# Designing an antibody Fv against an Enterobacterales helix-turn-helix regulator

The target is a helix-turn-helix transcriptional regulator from Enterobacterales, possibly one domain of the full protein. The binder is an antibody Fv, a heavy-chain and a light-chain variable domain.

Target sequence: MKISEKLRAIRKAEGLTQKKFCELSGLALSSLKNYEGGHKEPGLQIVKQVVNTPLFKKYTLWIMTDEIAPESGQISPVVAHSGPEETTSSHSGRKTG

Starting binder, heavy-chain (VH) then light-chain (VL): VH: EVQLQQSGAELVKPGASVKLSCTASGFTSYLIILHWVKQRPEKGLEWIGRIAIVLGLIKYDPKFQDKATITADTSSNTAYLQLSSLTSEDTAVYYCAGKEGMRFAYWGQGTTLTVSS VL: DIQMTQSPASLSASVGETVTITCRASGNIAGLLAWYQQKQGKSPQLLVYNANILADGVPSRFSGSGSGTQYSLKINSLQPEDFGSYYCQHNYYLPYTFGGGTKLEIK

A model of the two together, with the target as the first chain:
Amino acid sequence: MKISEKLRAIRKAEGLTQKKFCELSGLALSSLKNYEGGHKEPGLQIVKQVVNTPLFKKYTLWIMTDEIAPESGQISPVVAHSGPEETTSSHSGRKTG
Amino acid sequence: EVQLQQSGAELVKPGASVKLSCTASGFTSYLIILHWVKQRPEKGLEWIGRIAIVLGLIKYDPKFQDKATITADTSSNTAYLQLSSLTSEDTAVYYCAGKEGMRFAYWGQGTTLTVSS
Amino acid sequence: DIQMTQSPASLSASVGETVTITCRASGNIAGLLAWYQQKQGKSPQLLVYNANILADGVPSRFSGSGSGTQYSLKINSLQPEDFGSYYCQHNYYLPYTFGGGTKLEIK
Repeated sequence: MKISEKLRAIRKAEGLTQKKFCELSGLALSSLKNYEGGHKEPGLQIVKQVVNTPLFKKYTLWIMTDEIAPESGQISPVVAHSGPEETTSSHSGRKTG
Repeated sequence: EVQLQQSGAELVKPGASVKLSCTASGFTSYLIILHWVKQRPEKGLEWIGRIAIVLGLIKYDPKFQDKATITADTSSNTAYLQLSSLTSEDTAVYYCAGKEGMRFAYWGQGTTLTVSS
Repeated sequence: DIQMTQSPASLSASVGETVTITCRASGNIAGLLAWYQQKQGKSPQLLVYNANILADGVPSRFSGSGSGTQYSLKINSLQPEDFGSYYCQHNYYLPYTFGGGTKLEIK
């Protein structure tokens, strides 16, 4: 999945307009329109700016690695819509050597 | 168009080490993540770990943490799986796989490792 | 860790029949389940992701369903090329785990 598609998925999962997404993240609206329109791909500086936004920080792991860690508060746009209900004790969360 | 090309079959002795490779091409994102998956004959598939090549971020299943070492060469988009202290339980086909979102859309051809005295 | 329990382990059916393979997760995986087909001597191939979305080029006789901890793969109108092994796999959190597999044999 392209980075631009990931940003759009996050925006839609949070129920935000492009304008509001930019207001929160500090991105220029023209830049976001170019990303979502497929005209340009965001670089790592843009990704860093987005994930340093408090509302979007929970997507950092997913943007970078396509992974989630719900017990650590890291989710994807799909999991955000599935509800944040805690998973009962089936997850150890502990690394065993 | 995405392709994962793996190194050739290996025949090795118990106690040795081996290093398998997987070279990625055709990805549209610079954030390439390559995963390693083990399959023993008539057994299920086991996820070993992954590396985010450019970022150098590595994760292992705890079962493989002391067996496997994953590395990469960013300039060639190549991931490596090194297996140490080989036993007959390491005899398997090893796959390299690439994710597209939350799914393994891309698979290498597999590398057969045979550990035999 | 989430464990995937897949059934049946083997299945024999005739061309034209409809078969269902099931997969149960030991914990909620929020629909983040994939199905793979593996022909003998070949790499796994993605069939279904996110429980119910067909991968590109997969025939519509394949369908996935389920939520929470319970998932199914249905193959309608079984064809000769459908024999092989099938695996479920969750993409929820690390480590990823696979079901034990289902070997589908066509009579």

Residues are numbered sequentially along each chain as shown, not by an antibody numbering scheme.

The site combines a greasy surface with an acidic one. Target residues I3, L44, V47, W62, I63 and M64 offer hydrophobic side chains from helices, while the loop running through D66, E67 and E71 carries negative charge. The N-terminal M1 and K2 and the loop residues P42 and G43 lie at the edges.

In the starting design, heavy-chain Y30 and L31, in CDR-H1, covered I3 with help from neighbors: Y30 also reached G43 and L44, and L31 reached M64. Heavy-chain I33 sat against T65, and heavy-chain L55, in CDR-H2, against M64. Heavy-chain R50 formed a salt bridge with E67, and the side chain of heavy-chain K99 hydrogen-bonded to the backbone of D66. The light-chain contributed mostly through CDR-L3, where Y92 and Y93 met P70 and L94 lay along E67.

Nothing here was tested at the bench: the structures are modelled, and so is every verdict on binding.

## 1. Heavy-chain I33->Q

This mutation, in CDR-H1, put a polar amide where an aliphatic side chain had been. Predicted binding was greatly reduced, and the starting design remained the best design so far. I33 had rested against the target's T65. The model could not place the mutant reliably, so Q33's own contacts are unknown. A likely reason is polarity: glutamine is about as long as isoleucine but gives up its hydrophobic surface.

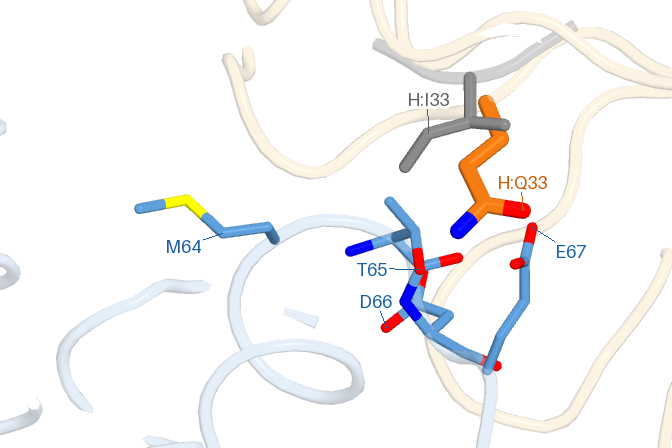
Heavy-chain I33->Q, old side chain in gray and new one in orange, with the mutant laid onto the earlier design's pose and target residues M64, T65, D66 and E67 in blue. Each close-up shows one of several predicted models, with close polar atoms joined by dashes; only those that persist from model to model count as bonds in the text.

## 2. Light-chain A30->G

This mutation trimmed a single methyl group from CDR-L1. Predicted binding was essentially unchanged, so the mutant was not adopted. A30 had made only marginal contact with the target's S82, and G30 made no lasting contact at all. With so little touching the target beforehand, there was probably little to lose.

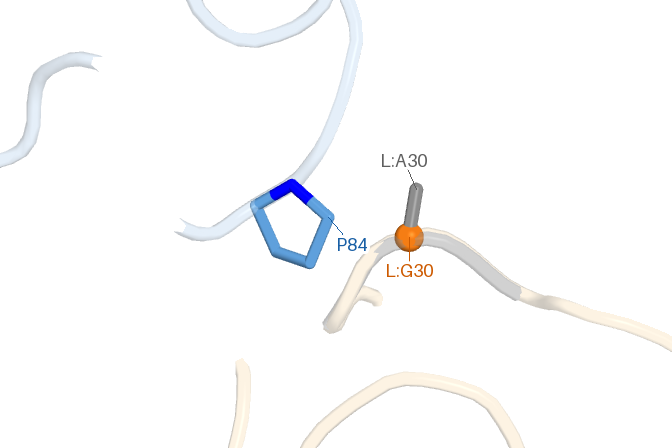
Light-chain A30->G, with the old binder laid onto the new pose and target residue P84 shown.

## 3. Heavy-chain R50->Y, light-chain Y93->L and light-chain Y96->H

This mutant changed CDR-H2 and CDR-L3 together. It was predicted to bind far worse, and the starting design stayed in place. R50 had held a salt bridge with the target's E67, Y93 had covered P70, and Y96 had only grazed D66 and E67. No trustworthy pose emerged for the mutant, so the fate of each contact is unknown. Tyrosine carries no positive charge to pair with E67, which may have contributed, but the three mutations cannot be separated.

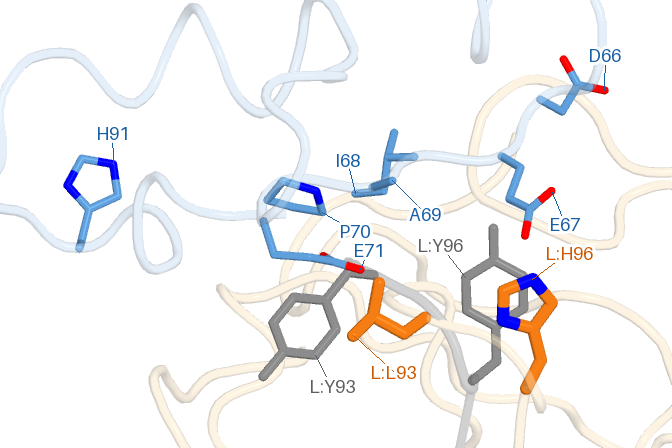
Light-chain Y93->L and Y96->H, with target residues D66, E67, I68, A69, P70, E71 and H91.

## 4. Heavy-chain I33->G

Here the side chain at position 33 was removed altogether. The mutant came out behind in the prediction, and it was set aside. G33 no longer held on to T65, and the binder shifted in its pose. Elsewhere, the side chain of heavy-chain Y30 lost its hydrogen bond to the backbone of the target's P42. The simplest inference is lost size: glycine has no side chain to fill the space beside T65.

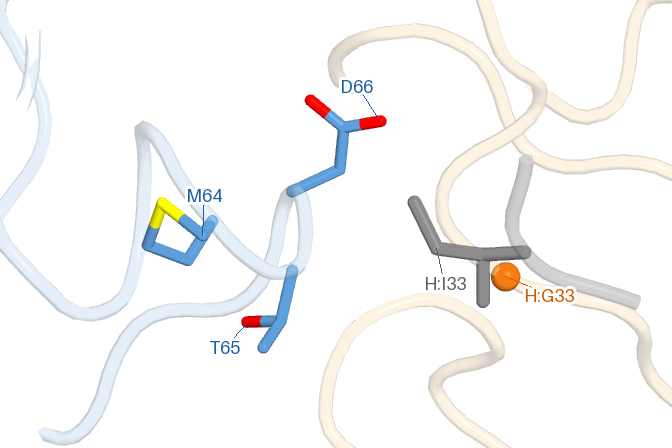
Heavy-chain I33->G, with target residues M64, T65 and D66.

## 5. Heavy-chain G101->P

This mutation placed a rigid ring in CDR-H3, in a spot where glycine had allowed the loop great freedom. It was predicted to be severely damaging, and the best design so far did not change. G101 had made only slight contact with the target's M1 and D66, so lost contacts explain little. The mutant's pose was too uncertain to interpret. Proline's restriction of the loop is a plausible cause, though the model does not show it directly.

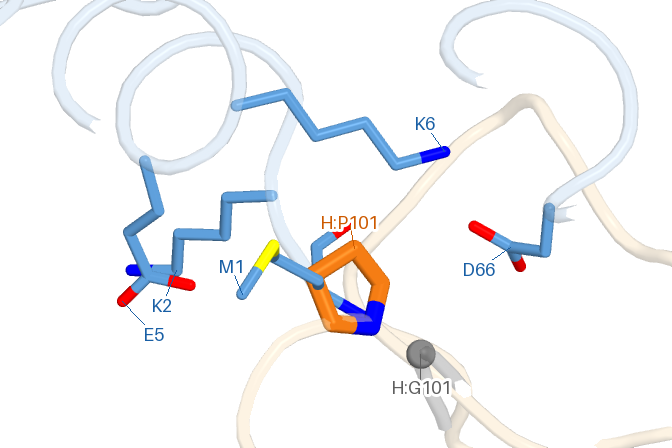
Heavy-chain G101->P, with the mutant laid onto the earlier design's pose and target residues M1, K2, E5, K6 and D66.

## 6. Heavy-chain T28->S, light-chain A30->G and light-chain Y93->R

This mutant combined a small trim in CDR-H1, the CDR-L1 glycine seen before, and a new positive charge in CDR-L3. Predicted binding was improved, and all three mutations were carried forward as the best design so far. S28 kept the contact with the target's K2 that T28 had made, while G30 again made no lasting contact. R93 gave up tyrosine's contact with P70 and formed a salt bridge with E71. The pose shifted, and light-chain Y92 lost its contact with I68. Opposite charges make R93 an attractive explanation, but it was not tested alone.

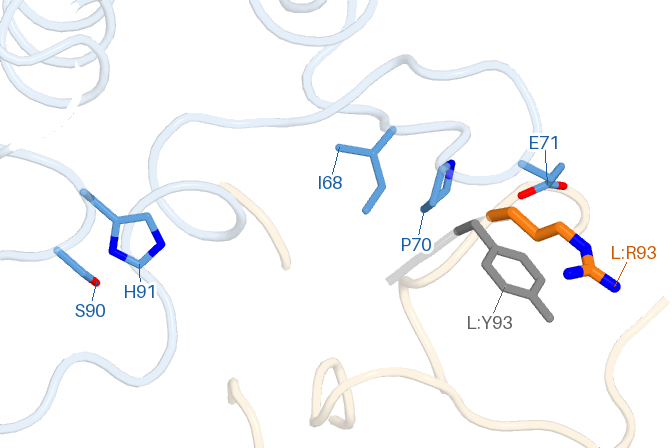
Light-chain Y93->R, with target residues I68, P70, E71, S90 and H91.

## 7. Heavy-chain I33->P

Position 33 now received proline, which is hydrophobic but cyclic and rigid. Predicted binding was sharply reduced, and the mutant was dropped. I33 had again been lying against T65, but no dependable pose was obtained for P33. Since proline is not polar, loss of hydrophobic character is a poor explanation. Its rigid ring may not suit this stretch of CDR-H1.

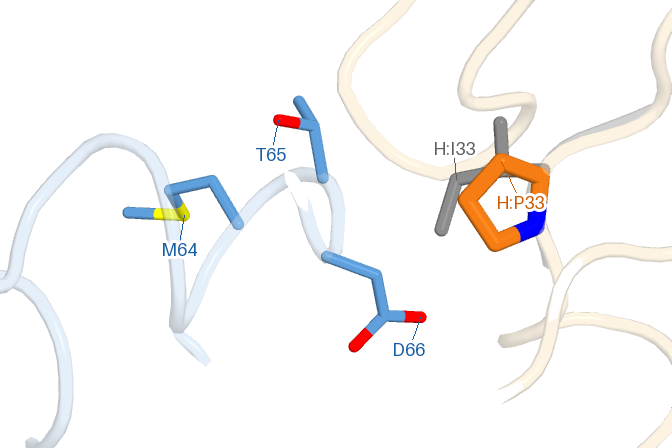
Heavy-chain I33->P, with the mutant laid onto the earlier design's pose and target residues M64, T65 and D66.

## 8. Heavy-chain L55->P

This mutation replaced a flexible aliphatic side chain in CDR-H2 with a compact ring. The mutant was predicted to bind worse, so leucine was retained. L55 had touched both L44 and M64 on the target. P55 kept M64 but lost L44, and the pose shifted. Proline's smaller reach probably covers less of this greasy patch.

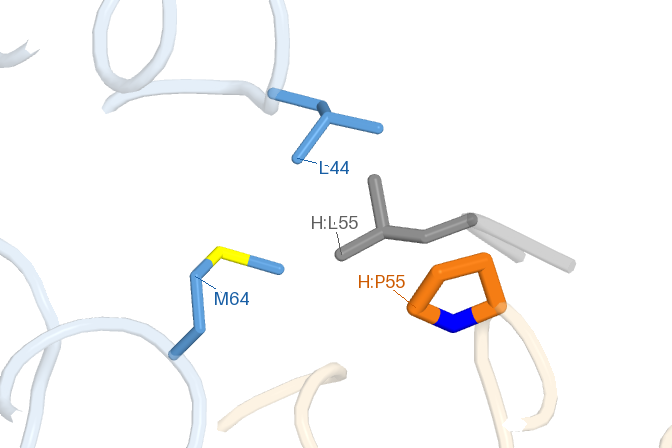
Heavy-chain L55->P, with target residues L44 and M64.

## 9. Heavy-chain Y30->G, heavy-chain R50->L and heavy-chain G101->S

Three heavy-chain loops changed at once in this mutant. The combination was predicted to be highly damaging, and none of it was kept. Y30 had covered I3, G43 and L44, and its side chain had hydrogen-bonded to the backbones of P42 and L44. R50 had paired with E67, while G101 had only brushed D66. The mutant's placement was unreliable. Glycine removes the aromatic ring and leucine removes the charge, so either could have hurt, but the share of each is unknown.

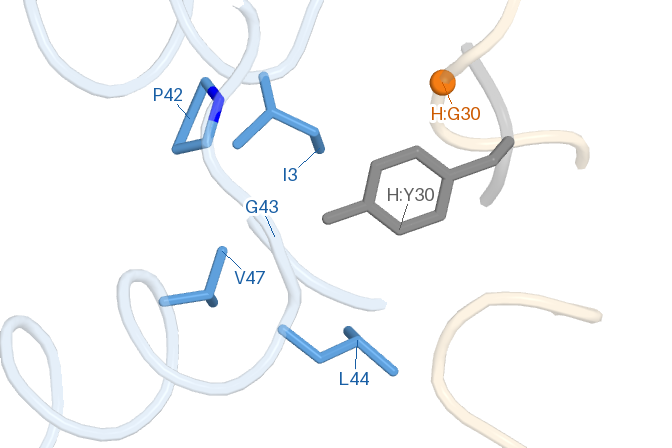
Heavy-chain Y30->G, with the mutant laid onto the earlier design's pose and target residues I3, P42, G43, L44 and V47.

## 10. Heavy-chain G101->N

This single mutation gave CDR-H3 a modest polar side chain in place of glycine. Predicted binding was improved by a large margin, and N101 entered the best design so far. N101 lay against the target's M1, and its backbone hydrogen-bonded to D66. Next door, heavy-chain M102 gained contacts with W62 and D66, plus a backbone hydrogen bond of its own to D66. The gain probably reflects this fuller engagement by the loop. The new hydrogen bonds came from the backbone, not from asparagine's side chain.

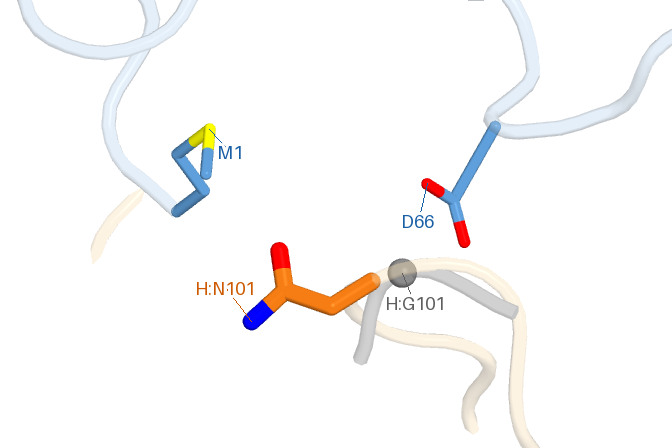
Heavy-chain G101->N, with the old binder laid onto the new pose and target residues M1 and D66.

## 11. Heavy-chain I33->V

This mutation shortened the aliphatic side chain at position 33 by one carbon and kept its branched shape. The mutant came out ahead in the prediction, and V33 was carried forward. Like I33, V33 sat against T65. Two other heavy-chain contacts weakened or disappeared: S28 with K2, and R50 with T65. The contact changes therefore do not explain the improvement. A slightly smaller hydrophobic side chain may simply fit better.

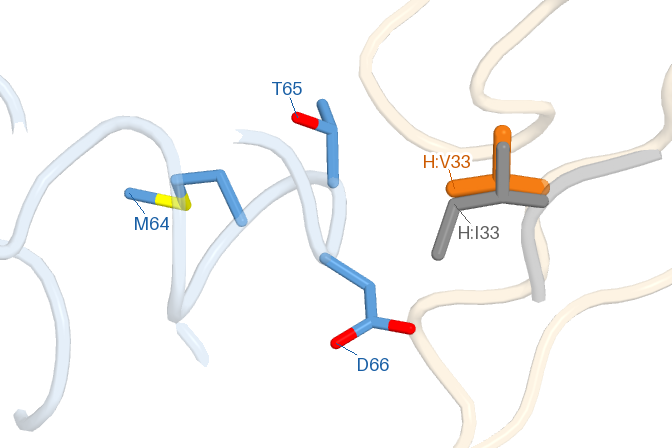
Heavy-chain I33->V, with target residues M64, T65 and D66.

## 12. Heavy-chain S28->P

At the edge of CDR-H1, a small polar side chain became a larger, less polar ring. Predicted binding was unchanged, and serine stayed. S28 had made only light contact with the target's M1 and K2. P28 settled more fully against both, and neighboring heavy-chain S29 gained a contact with I3. These additions brought no predicted benefit, perhaps because contacts at this edge count for little.

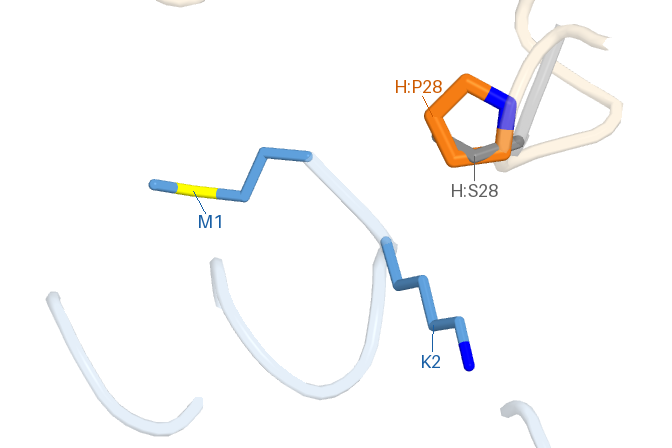
Heavy-chain S28->P, with target residues M1 and K2.

## 13. Heavy-chain Y30->R, light-chain Y92->R and light-chain R93->Q

This mutant exchanged two tyrosines for arginines and took away the arginine at light-chain position 93. It was predicted to bind far worse, and the best design so far stood. R30 still met I3 but lost G43, L44 and tyrosine's side-chain hydrogen bonds to the backbones of P42, G43 and L44. Heavy-chain L31 also lost M64, although S28 regained K2. On the light-chain, R92 kept P70, while uncharged Q93 lost the salt bridge with E71 and made only faint contacts. Losing an aromatic ring at one position and a charge at another may both matter, but the effects cannot be divided.

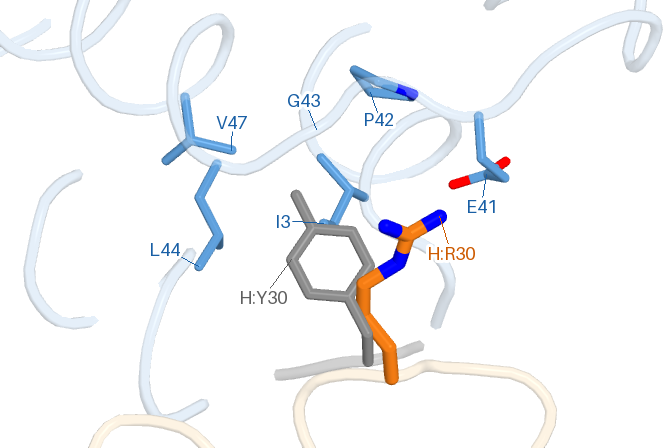
Heavy-chain Y30->R, with target residues I3, E41, P42, G43, L44 and V47.

## 14. Heavy-chain Y30->H, heavy-chain L31->D and heavy-chain A52->I

This mutant altered two neighbors in CDR-H1 and enlarged a small residue in CDR-H2. The set was predicted to be strongly harmful and was not carried forward. Y30 had its broad contacts around I3, G43 and L44, L31 had covered I3 and M64, and A52 had only skimmed T65. The mutant had no reliable pose. A negative charge at position 31 would poorly suit the greasy surface of I3 and M64, but blame cannot be assigned to one mutation.

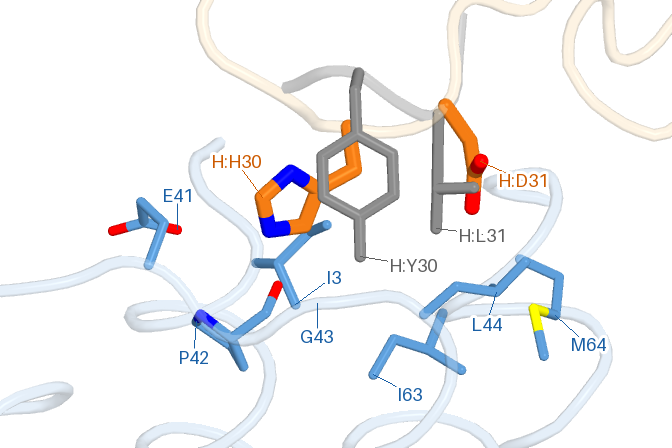
Heavy-chain Y30->H and L31->D, with the mutant laid onto the earlier design's pose and target residues I3, E41, P42, G43, L44, I63 and M64.

## 15. Heavy-chain N101->H

This mutation swapped asparagine in CDR-H3 for the larger, aromatic histidine. It was predicted to be tolerated, with no real change in binding, so N101 remained. H101 kept the backbone hydrogen bond to D66 and added contact with M1. Because that bond comes from the backbone, it can survive a change of side chain. The extra contact with M1 brought no predicted gain.

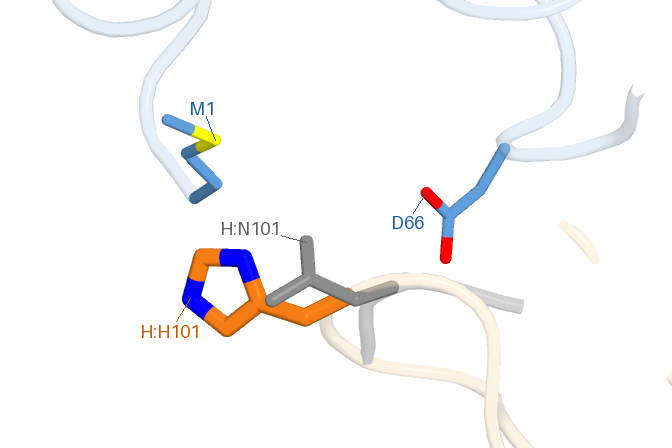
Heavy-chain N101->H, with target residues M1 and D66.

## 16. Heavy-chain S28->I

Position 28 now received a bulky aliphatic side chain. The mutation was predicted to be harmless but no better than serine, which was kept. I28 made fuller contact with M1 and K2 than S28 had. The added hydrophobic surface seems to have little value here, perhaps because the charged end of K2 is a poor partner for it.

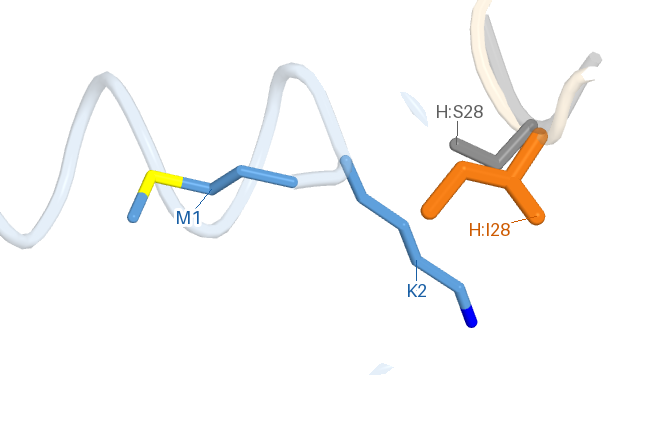
Heavy-chain S28->I, with target residues M1 and K2.

## 17. Heavy-chain S29->P, light-chain Y92->F and light-chain L94->V

This mutant joined a proline in CDR-H1 to two conservative changes in CDR-L3. Predicted binding was heavily reduced, and the mutant was rejected. P29 lost S29's light contacts with M1 and I3, and the side chain of heavy-chain Y30 lost its hydrogen bonds to the backbones of G43 and L44. F92 still covered P70, but the shorter V94 made only slight contact with E67. Disturbance of CDR-H1 by the rigid proline is one possible cause, though the mutations were never separated.

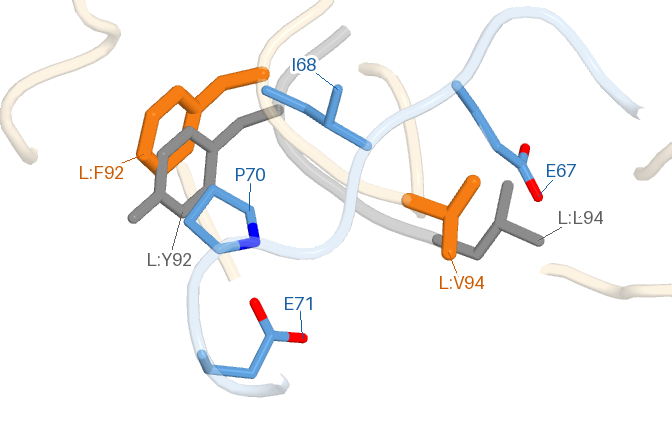
Light-chain Y92->F and L94->V, with target residues E67, I68, P70 and E71.

## The final design

The best design overall was the mutant from trial 11. Relative to the start, it carries heavy-chain T28->S, I33->V and G101->N, and light-chain A30->G and Y93->R. It is predicted to bind far better than the starting design.

Final binder, heavy-chain then light-chain: VH: EVQLQQSGAELVKPGASVKLSCTASGFSSYLIVLHWVKQRPEKGLEWIGRIAIVLGLIKYDPKFQDKATITADTSSNTAYLQLSSLTSEDTAVYYCAGKENMRFAYWGQGTTLTVSS VL: DIQMTQSPASLSASVGETVTITCRASGNIGGLLAWYQQKQGKSPQLLVYNANILADGVPSRFSGSGSGTQYSLKINSLQPEDFGSYYCQHNYRLPYTFGGGTKLEIK

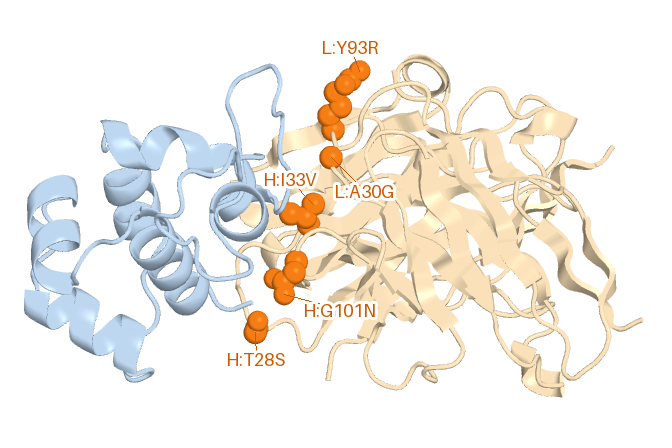
The whole final complex, target in pale blue and binder in pale orange, with the side chains that differ from the start as orange spheres.

## What this target wants from a binder

The predictions favor a heavy-chain that covers the hydrophobic surface and reaches the acidic loop, with the light-chain adding support around P70 and E71.

Heavy-chain position 33 has the clearest side-chain preference. It favors a branched aliphatic residue against T65, with valine ahead of isoleucine; glycine, glutamine and proline all fell behind. At heavy-chain position 55, leucine is favored over proline for covering L44 and M64. Heavy-chain position 101 favors asparagine, with histidine equivalent. Glycine was far behind asparagine, and proline did worse still than glycine. Serine was tried there only alongside other changes.

Other lessons are less certain. Heavy-chain Y30 joins aromatic contact to side-chain hydrogen bonds, and every mutant that replaced it fared far worse, but always with other mutations present. The same caution applies to keeping R50 opposite E67 and a hydrophobic residue at position 31. On the light-chain, arginine at position 93 is a sensible match for E71, though its benefit was never isolated, and Y92 and L94 are best kept until tested singly.

Heavy-chain position 28 looks permissive: serine, proline and isoleucine were predicted to be equivalent, despite differing contacts. Light-chain position 30 also accepted glycine without penalty. The predictions advise against proline at heavy-chain positions 33, 55 and 101, and against polar or missing side chains at position 33. They also warn that more contacts at the edge, near M1 and K2, need not mean better predicted binding.